# Tuning a nanobody against urease subunit gamma

The starting design was a nanobody (VHH) modelled with its CDR3 lying along a strand of the target, urease subunit gamma.

Target sequence: MQLTPHEQERLLIHVAADVAEKRRARGVKLNHPEVVALITAHILEGARDGRSVGELMSSGRKLIQRDEVMEGIPEMIHDVQVEATFPDGTKLVTVHEPII

Starting nanobody: EVQLVESGGGLVQPGGSLRLSCAASGFEFDDYYMYWVRQAPGKGLEWVATISKDGSRKYYVDSVKGRFTISRDNAKKSLYLQMNSLRAEDTAVYYCARDFFGPGVFGISAVFLVYRGQGTLVTVSS

Structure prediction before any mutation:
Amino acid sequence: MQLTPHEQERLLIHVAADVAEKRRARGVKLNHPEVVALITAHILEGARDGRSVGELMSSGRKLIQRDEVMEGIPEMIHDVQVEATFPDGTKLVTVHEPII
Amino acid sequence: EVQLVESGGGLVQPGGSLRLSCAASGFEFDDYYMYWVRQAPGKGLEWVATISKDGSRKYYVDSVKGRFTISRDNAKKSLYLQMNSLRAEDTAVYYCARDFFGPGVFGISAVFLVYRGQGTLVTVSS
Repeated sequence: MQLTPHEQERLLIHVAADVAEKRRARGVKLNHPEVVALITAHILEGARDGRSVGELMSSGRKLIQRDEVMEGIPEMIHDVQVEATFPDGTKLVTVHEPII
Repeated sequence: EVQLVESGGGLVQPGGSLRLSCAASGFEFDDYYMYWVRQAPGKGLEWVATISKDGSRKYYVDSVKGRFTISRDNAKKSLYLQMNSLRAEDTAVYYCARDFFGPGVFGISAVFLVYRGQGTLVTVSS
């Protein structure tokens, strides 16, 4: 089986999220792309699991603490928007101010 | 160098219409999701609309659904926002913006402001 271009891109997001998570676990402060990757992977997997948009908007705000990211990152990230495929179709999930 | 140039703003009465345009250059326009964001006087930046690479998927903030239509012309490297039934609360500087991160993943942040134009002012007033 060959991966479509979209499947390849999704795989890269998951790899980026895995790297970001390993860095977080070692106490490395996350940068902007690492934060976005973690939130994106969370939303994509939640959508695949059949969780609602509302659940994912809420859980996405609980994923990353302010002390886990580099200085200034929380203020740089206003929204993270993820186009995700749910069992009933493709929807946009918006996580507003994901780092409180 | 990435350049985005917005145009089409102006003064319009409530209930009126405007069409905003954004001319893009310096990147492969067809490879990116594009969006409109706006900033009302004294307010923060607000996401308005997003369009997929081929224009087949369009997303809107609830306050503009049914009134605004995002579109793109990849041959002309242009992005558009048709604004109908305008209200006073639509008054803002409107910015065309490009996705910083890959397809299907995007965020609006201070870093994203590097990939936006100068903006075009829309004033909705009697």

Numbering is sequential along each chain rather than by an antibody scheme. Binder G104, F106, I108 and A110 made backbone hydrogen bonds with target E83, Q81, D79 and M76, respectively. Binder Y33, R57 and Y59 gathered around target E83, while framework W47 rested against target Q81 and L92. Binder P103 and V105 touched the target's helices.

All structures and outcomes here were computed rather than measured, with each effect judged by comparing predicted interfaces. Each round mutated the baseline, meaning the best nanobody so far.

## 1. P103K and I108N

This pair ranked lower than the starting design. P103 had leaned on target E9, and I108 had paired with the backbone of target D79. The variant could not be placed reliably, so the contacts cannot say which mutation was responsible.

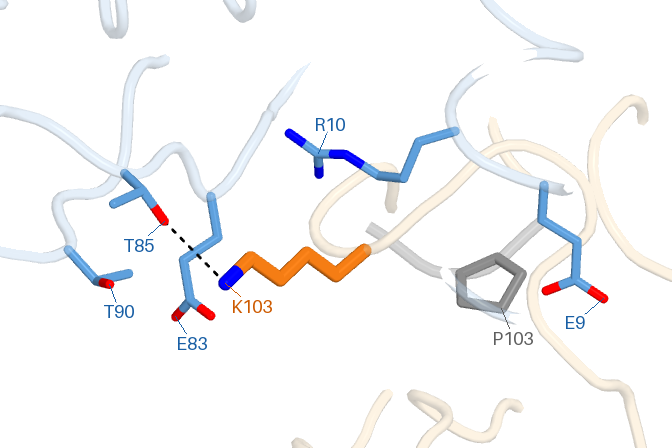
P103K near target E9, R10 and E83, with the old side chain gray, the new one orange and target residues blue. The close-ups each come from a single predicted structure, whose polar contacts are dashed; the text goes by what most predictions agree on, which may be fewer bonds.

## 2. Y59L and I108F

Together, Y59L and I108F were predicted to impair binding. Leucine lacks the hydroxyl through which Y59 had bonded to target E83, and phenylalanine added bulk beside target D79. Either could have mattered, but the variant's pose was uncertain.

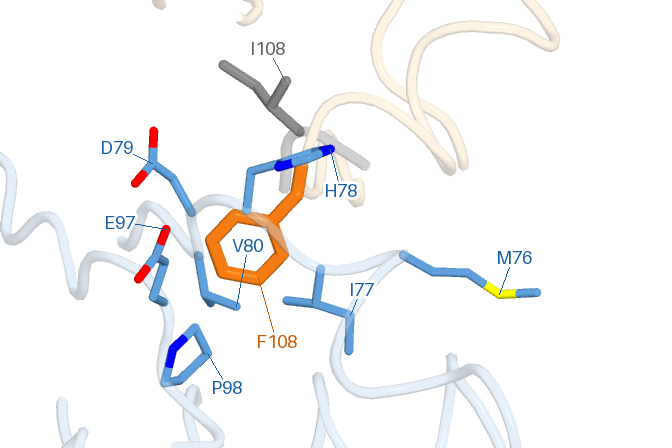
I108F laid onto the earlier design's pose, near target H78, D79 and V80.

## 3. Y33Q and Y59W

Combining Y33Q with Y59W gave a poorer predicted binder. Both tyrosines had hydrogen-bonded to target E83. Glutamine and tryptophan can also donate hydrogen bonds, but perhaps not with the same geometry, and no dependable pose emerged to check this.

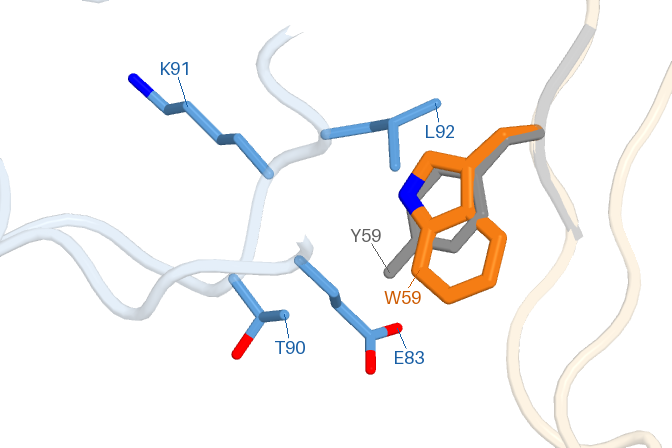
Y59W overlaid on the earlier pose, beside target E83, K91 and L92.

## 4. A110D

A110D ranked higher and became the baseline. Aspartate kept alanine's backbone bond and packing with target M76 and added a hydrogen bond to target H78. A carboxylate suits a histidine partner, which plausibly explains the gain. Elsewhere, binder T50, F101 and I108 picked up contacts with target Q81, V36 and H78, respectively, while binder V105 left target I13.

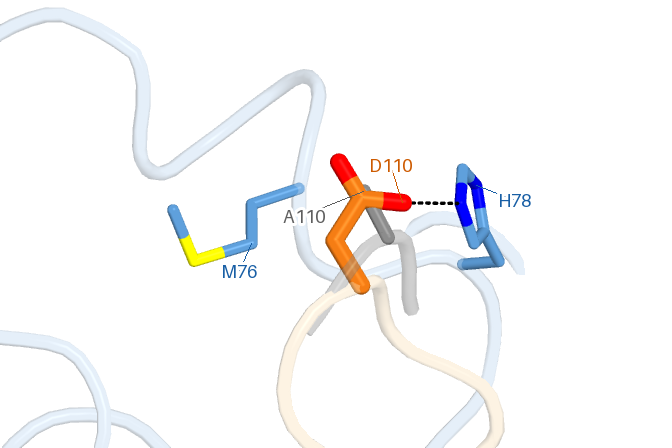
A110D with target M76 and H78.

## 5. G107V and S109G

G107V with S109G was predicted to improve binding, and both were carried forward. Valine settled against target V36 and V80, a hydrophobic patch that glycine had no side chain to fill. G109 gave up the hydrogen bond that serine made to target H32 in the baseline, and binder D110 lost its backbone bond to target M76. The new packing may have outweighed these losses, though this round alone could not separate the mutations.

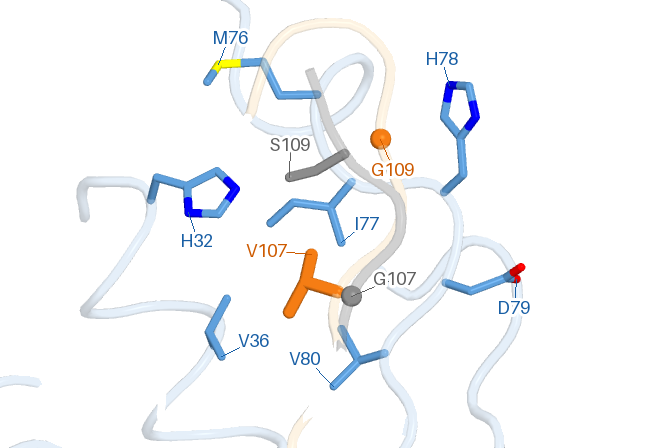
G107V and S109G among target H32, V36, M76 and V80.

## 6. G102N

G102N ranked far lower. Glycine had made no lasting contact, whereas asparagine reached target E9. However, binder F101 came away from target H32 and V36, and binder Y59 from target K91. The loop may need glycine's flexibility here to position its neighbour.

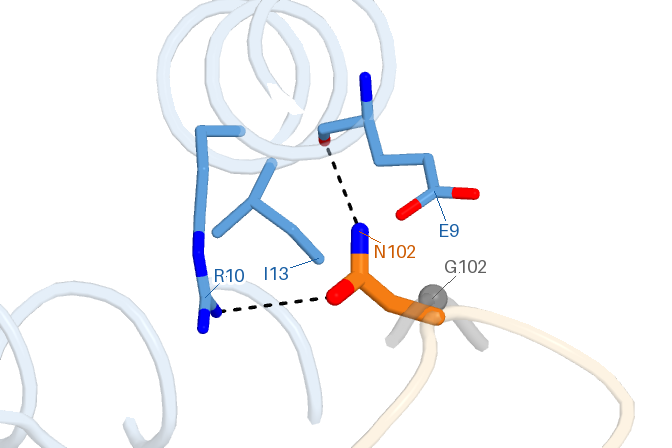
G102N near target E9, R10 and I13.

## 7. G104R

G104R was expected to hurt badly. Arginine kept the backbone bond to target E83 and added a salt bridge to target E9 and a hydrogen bond to target H6, but it sat near the like charge of target R10. The nanobody shifted, pulling its Y33 off target E83 and its W47 off target Q81. Making room for arginine apparently cost more than the new bonds returned.

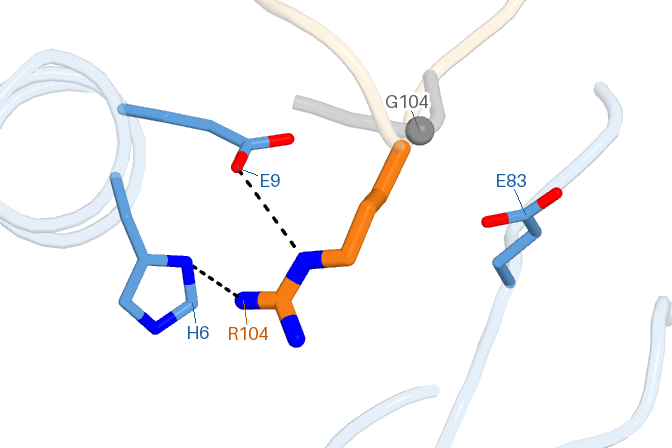
G104R with target H6, E9 and E83.

## 8. F106R

F106R produced a much poorer predicted binder. F106 had paired with the backbone of target Q81, in the middle of the stretch that CDR3 followed. A long, charged side chain may be hard to accommodate there, although the variant's placement was too uncertain to show why.

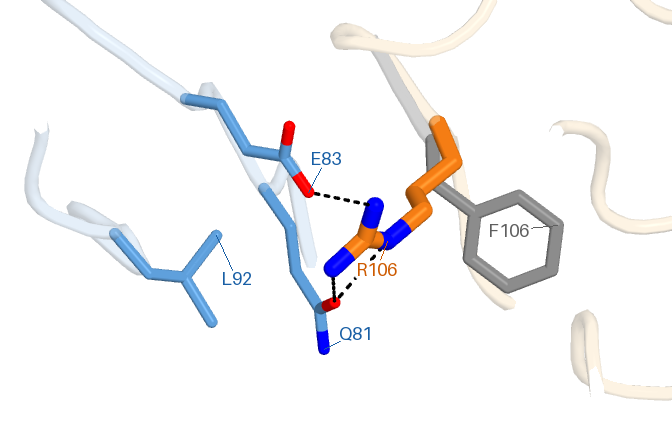
F106R near target Q81, E83 and L92.

## 9. T50H and F106N

The variant carrying T50H and F106N ranked far below the baseline. Both original residues had been next to target Q81, with T50 only grazing it and F106 bonded to its backbone. Without a trustworthy pose, neither mutation could be singled out.

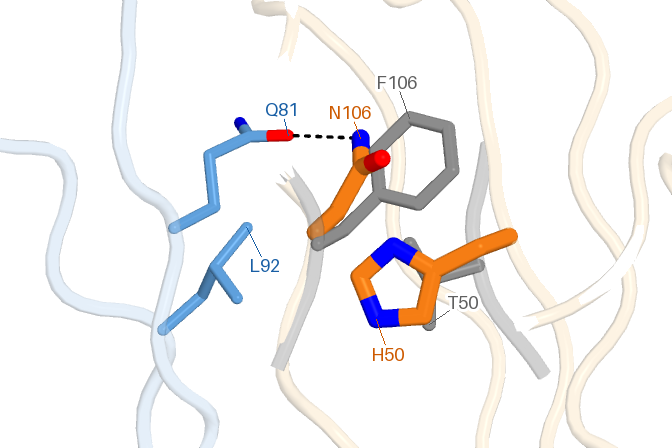
F106N and T50H beside target Q81 and L92.

## 10. K53Y and F106K

K53Y plus F106K was predicted to impair binding severely. Binder position 53 stayed at the fringe, near target H6. K106 kept the backbone bond to target Q81 and even added a hydrogen bond and packing there. Yet binder D110 lost its hold on target H78, and binder Y59 left target K91, so local gains came with losses elsewhere.

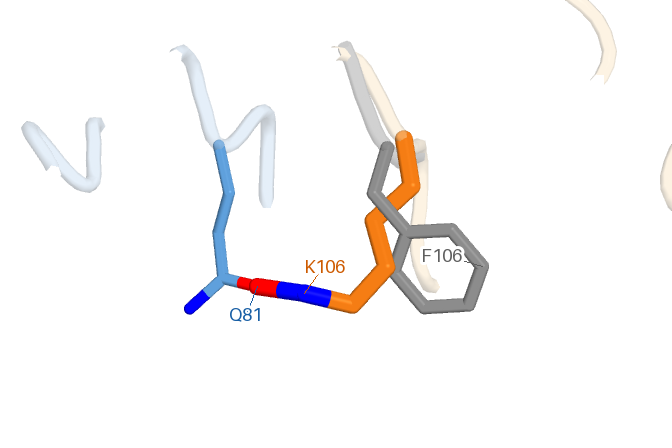
F106K with target Q81.

## 11. K53Y

Alone, K53Y left the ranking essentially unchanged and was not kept. Lysine had only brushed target H6 and E9, and tyrosine's closer packing against H6 brought no clear benefit. This points to F106K as the main liability in round 10.

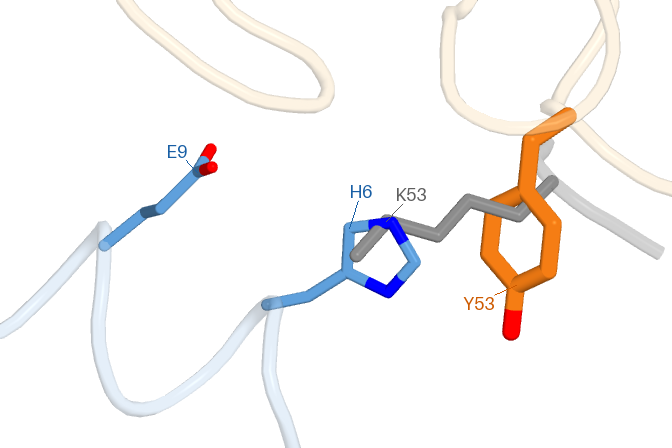
K53Y near target H6 and E9.

## 12. F101G

F101G ranked lower. The phenyl ring had covered target H32, P33 and V36, while glycine held no consistent contact. Binder V105 also lost target T40, suggesting that the ring both buried a largely nonpolar surface and steadied the loop.

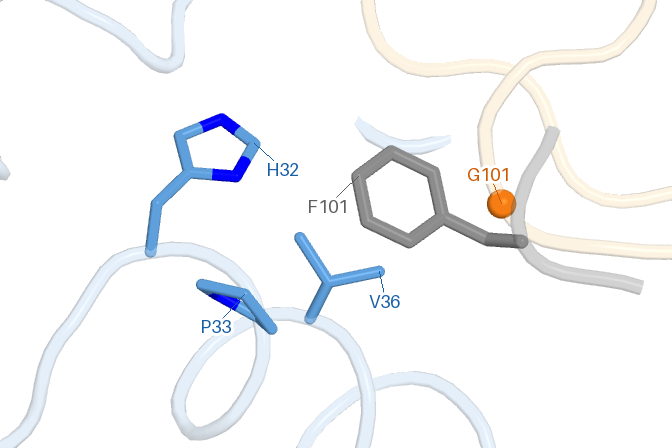
F101G beside target H32, P33 and V36.

## 13. Y59N

A far poorer predicted binder resulted from Y59N. Tyrosine had hydrogen-bonded to target E83 while lying against it, K91 and L92. Asparagine is probably too short to do both jobs, though the model gave no reliable pose to confirm that.

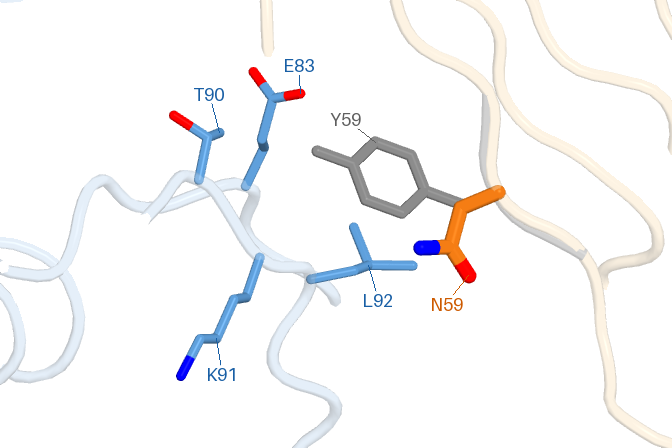
Y59N placed on the earlier pose, near target E83, K91 and L92.

## 14. Y33A and F106L

Y33A with F106L was expected to hurt. Alanine lost tyrosine's hydrogen bond and packing with target E83, while leucine kept the backbone bond to target Q81 and packed against it. The nanobody moved, taking its W47 off target Q81 and L92. New polar contacts, including a salt bridge from binder K53 to target E83, apparently did not compensate. Either mutation could have driven the shift.

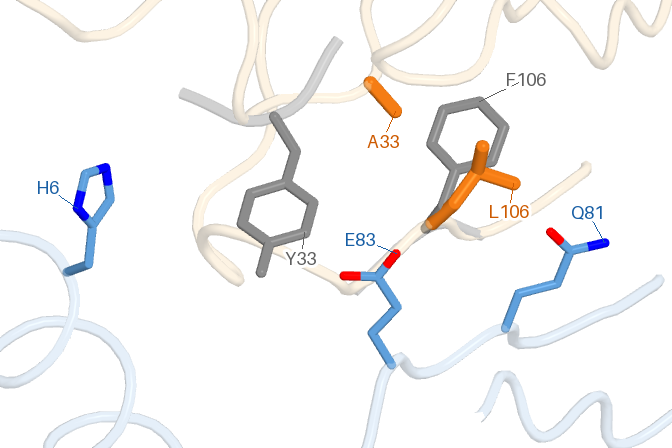
F106L and Y33A with target H6, Q81 and E83.

## 15. F106S

F106S ranked below the baseline. The backbone bond to target Q81 survived, but binder D110 again lost target H78. Small and large replacements had both fared poorly, so phenylalanine may help hold CDR3 in shape. Its direct contacts did not explain the preference.

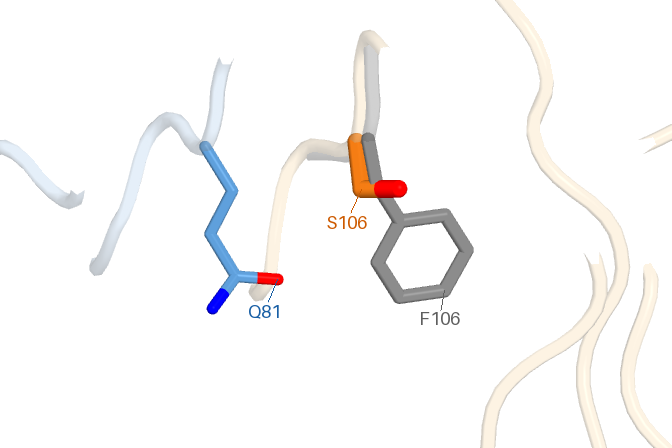
F106S beside target Q81.

## 16. G109L

G109L was predicted to impair binding. Where glycine had hardly met the target, leucine lay against target H32, M76 and I77, and binder D110 regained its backbone bond to target M76. These added contacts do not account for the decline, though leucine may have been an awkward fit.

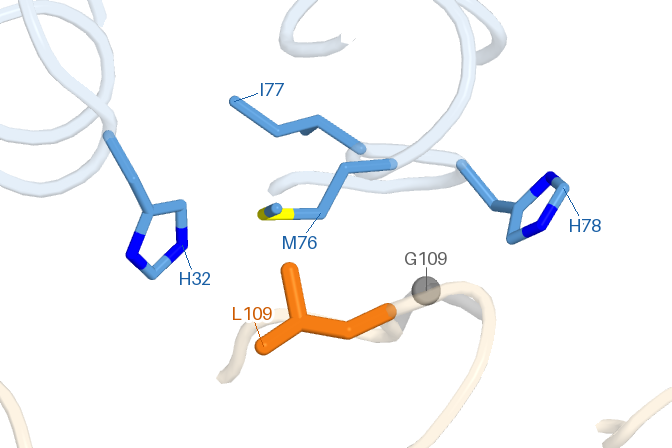
G109L among target H32, M76, I77 and H78.

## 17. G109S

G109S gave a better predicted binder and was kept, restoring the starting residue. Serine hydrogen-bonded to target H32 and packed against it. Binder T50 recovered its bond to target Q81, I108 its packing with target H78, and D110 its backbone bond to target M76. A small polar side chain seemed to suit this spot better than glycine or leucine. The new baseline differed from that of round 4 only by G107V, so the valine deserved the credit in round 5.

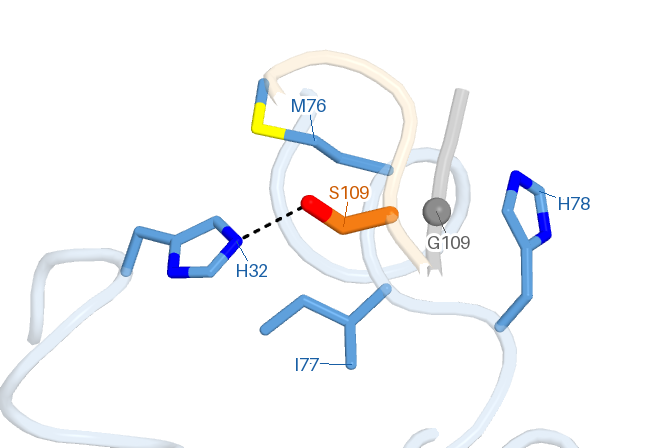
G109S among target H32, M76, I77 and H78.

## 18. D110G

D110G ranked lower. Glycine kept the backbone bond to target M76 but lost the hydrogen bond to target H78 and the packing against both. Binder V111 also left target M76. A new salt bridge from binder K53 to target E9 did not make up the difference, which supports a role for the aspartate side chain itself.

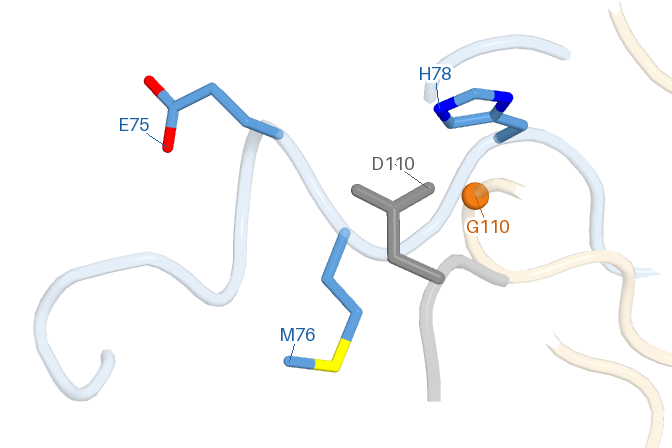
D110G near target E75, M76 and H78.

## The best design and what the target favors

The best design came from round 17. It carried G107V and A110D, ranked far higher than the start and had a confidently predicted interface.

Final nanobody: EVQLVESGGGLVQPGGSLRLSCAASGFEFDDYYMYWVRQAPGKGLEWVATISKDGSRKYYVDSVKGRFTISRDNAKKSLYLQMNSLRAEDTAVYYCARDFFGPGVFVISDVFLVYRGQGTLVTVSS

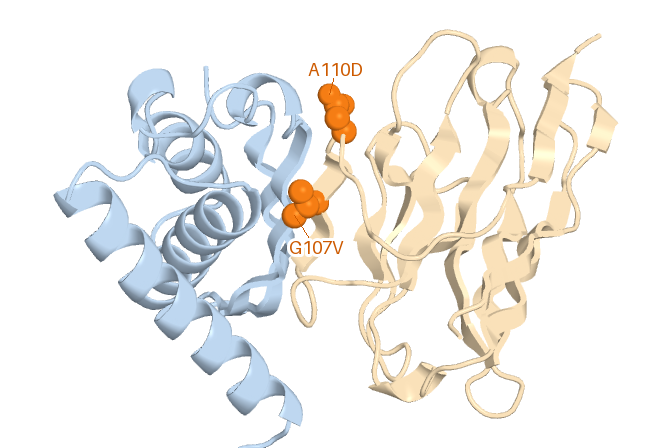
The final complex, with the target pale blue, the binder pale orange and side chains that differ from the start as orange spheres.

The predictions favor a CDR3 whose backbone pairs with the target from M76 to E83, using binder positions 104, 106, 108 and 110. Along it, they prefer a compact hydrophobic valine at 107 for target V36 and V80, a small hydrogen-bonding serine at 109 for target H32, and an aspartate at 110 for target H78. They also favor keeping the binder's aromatic F101 and F106. Outside CDR3, the preferred arrangement has binder Y33, R57 and Y59 around target E83 and binder W47 against target Q81 and L92, although only Y59 among these was mutated alone.

The changes to avoid, by these predictions, are larger residues at binder G102 and G104, charged or polar replacements for F106, a bulky leucine at 109, and removal of the rings at 59 and 101. Extra contacts did not guarantee a better predicted binder, especially when they displaced existing ones.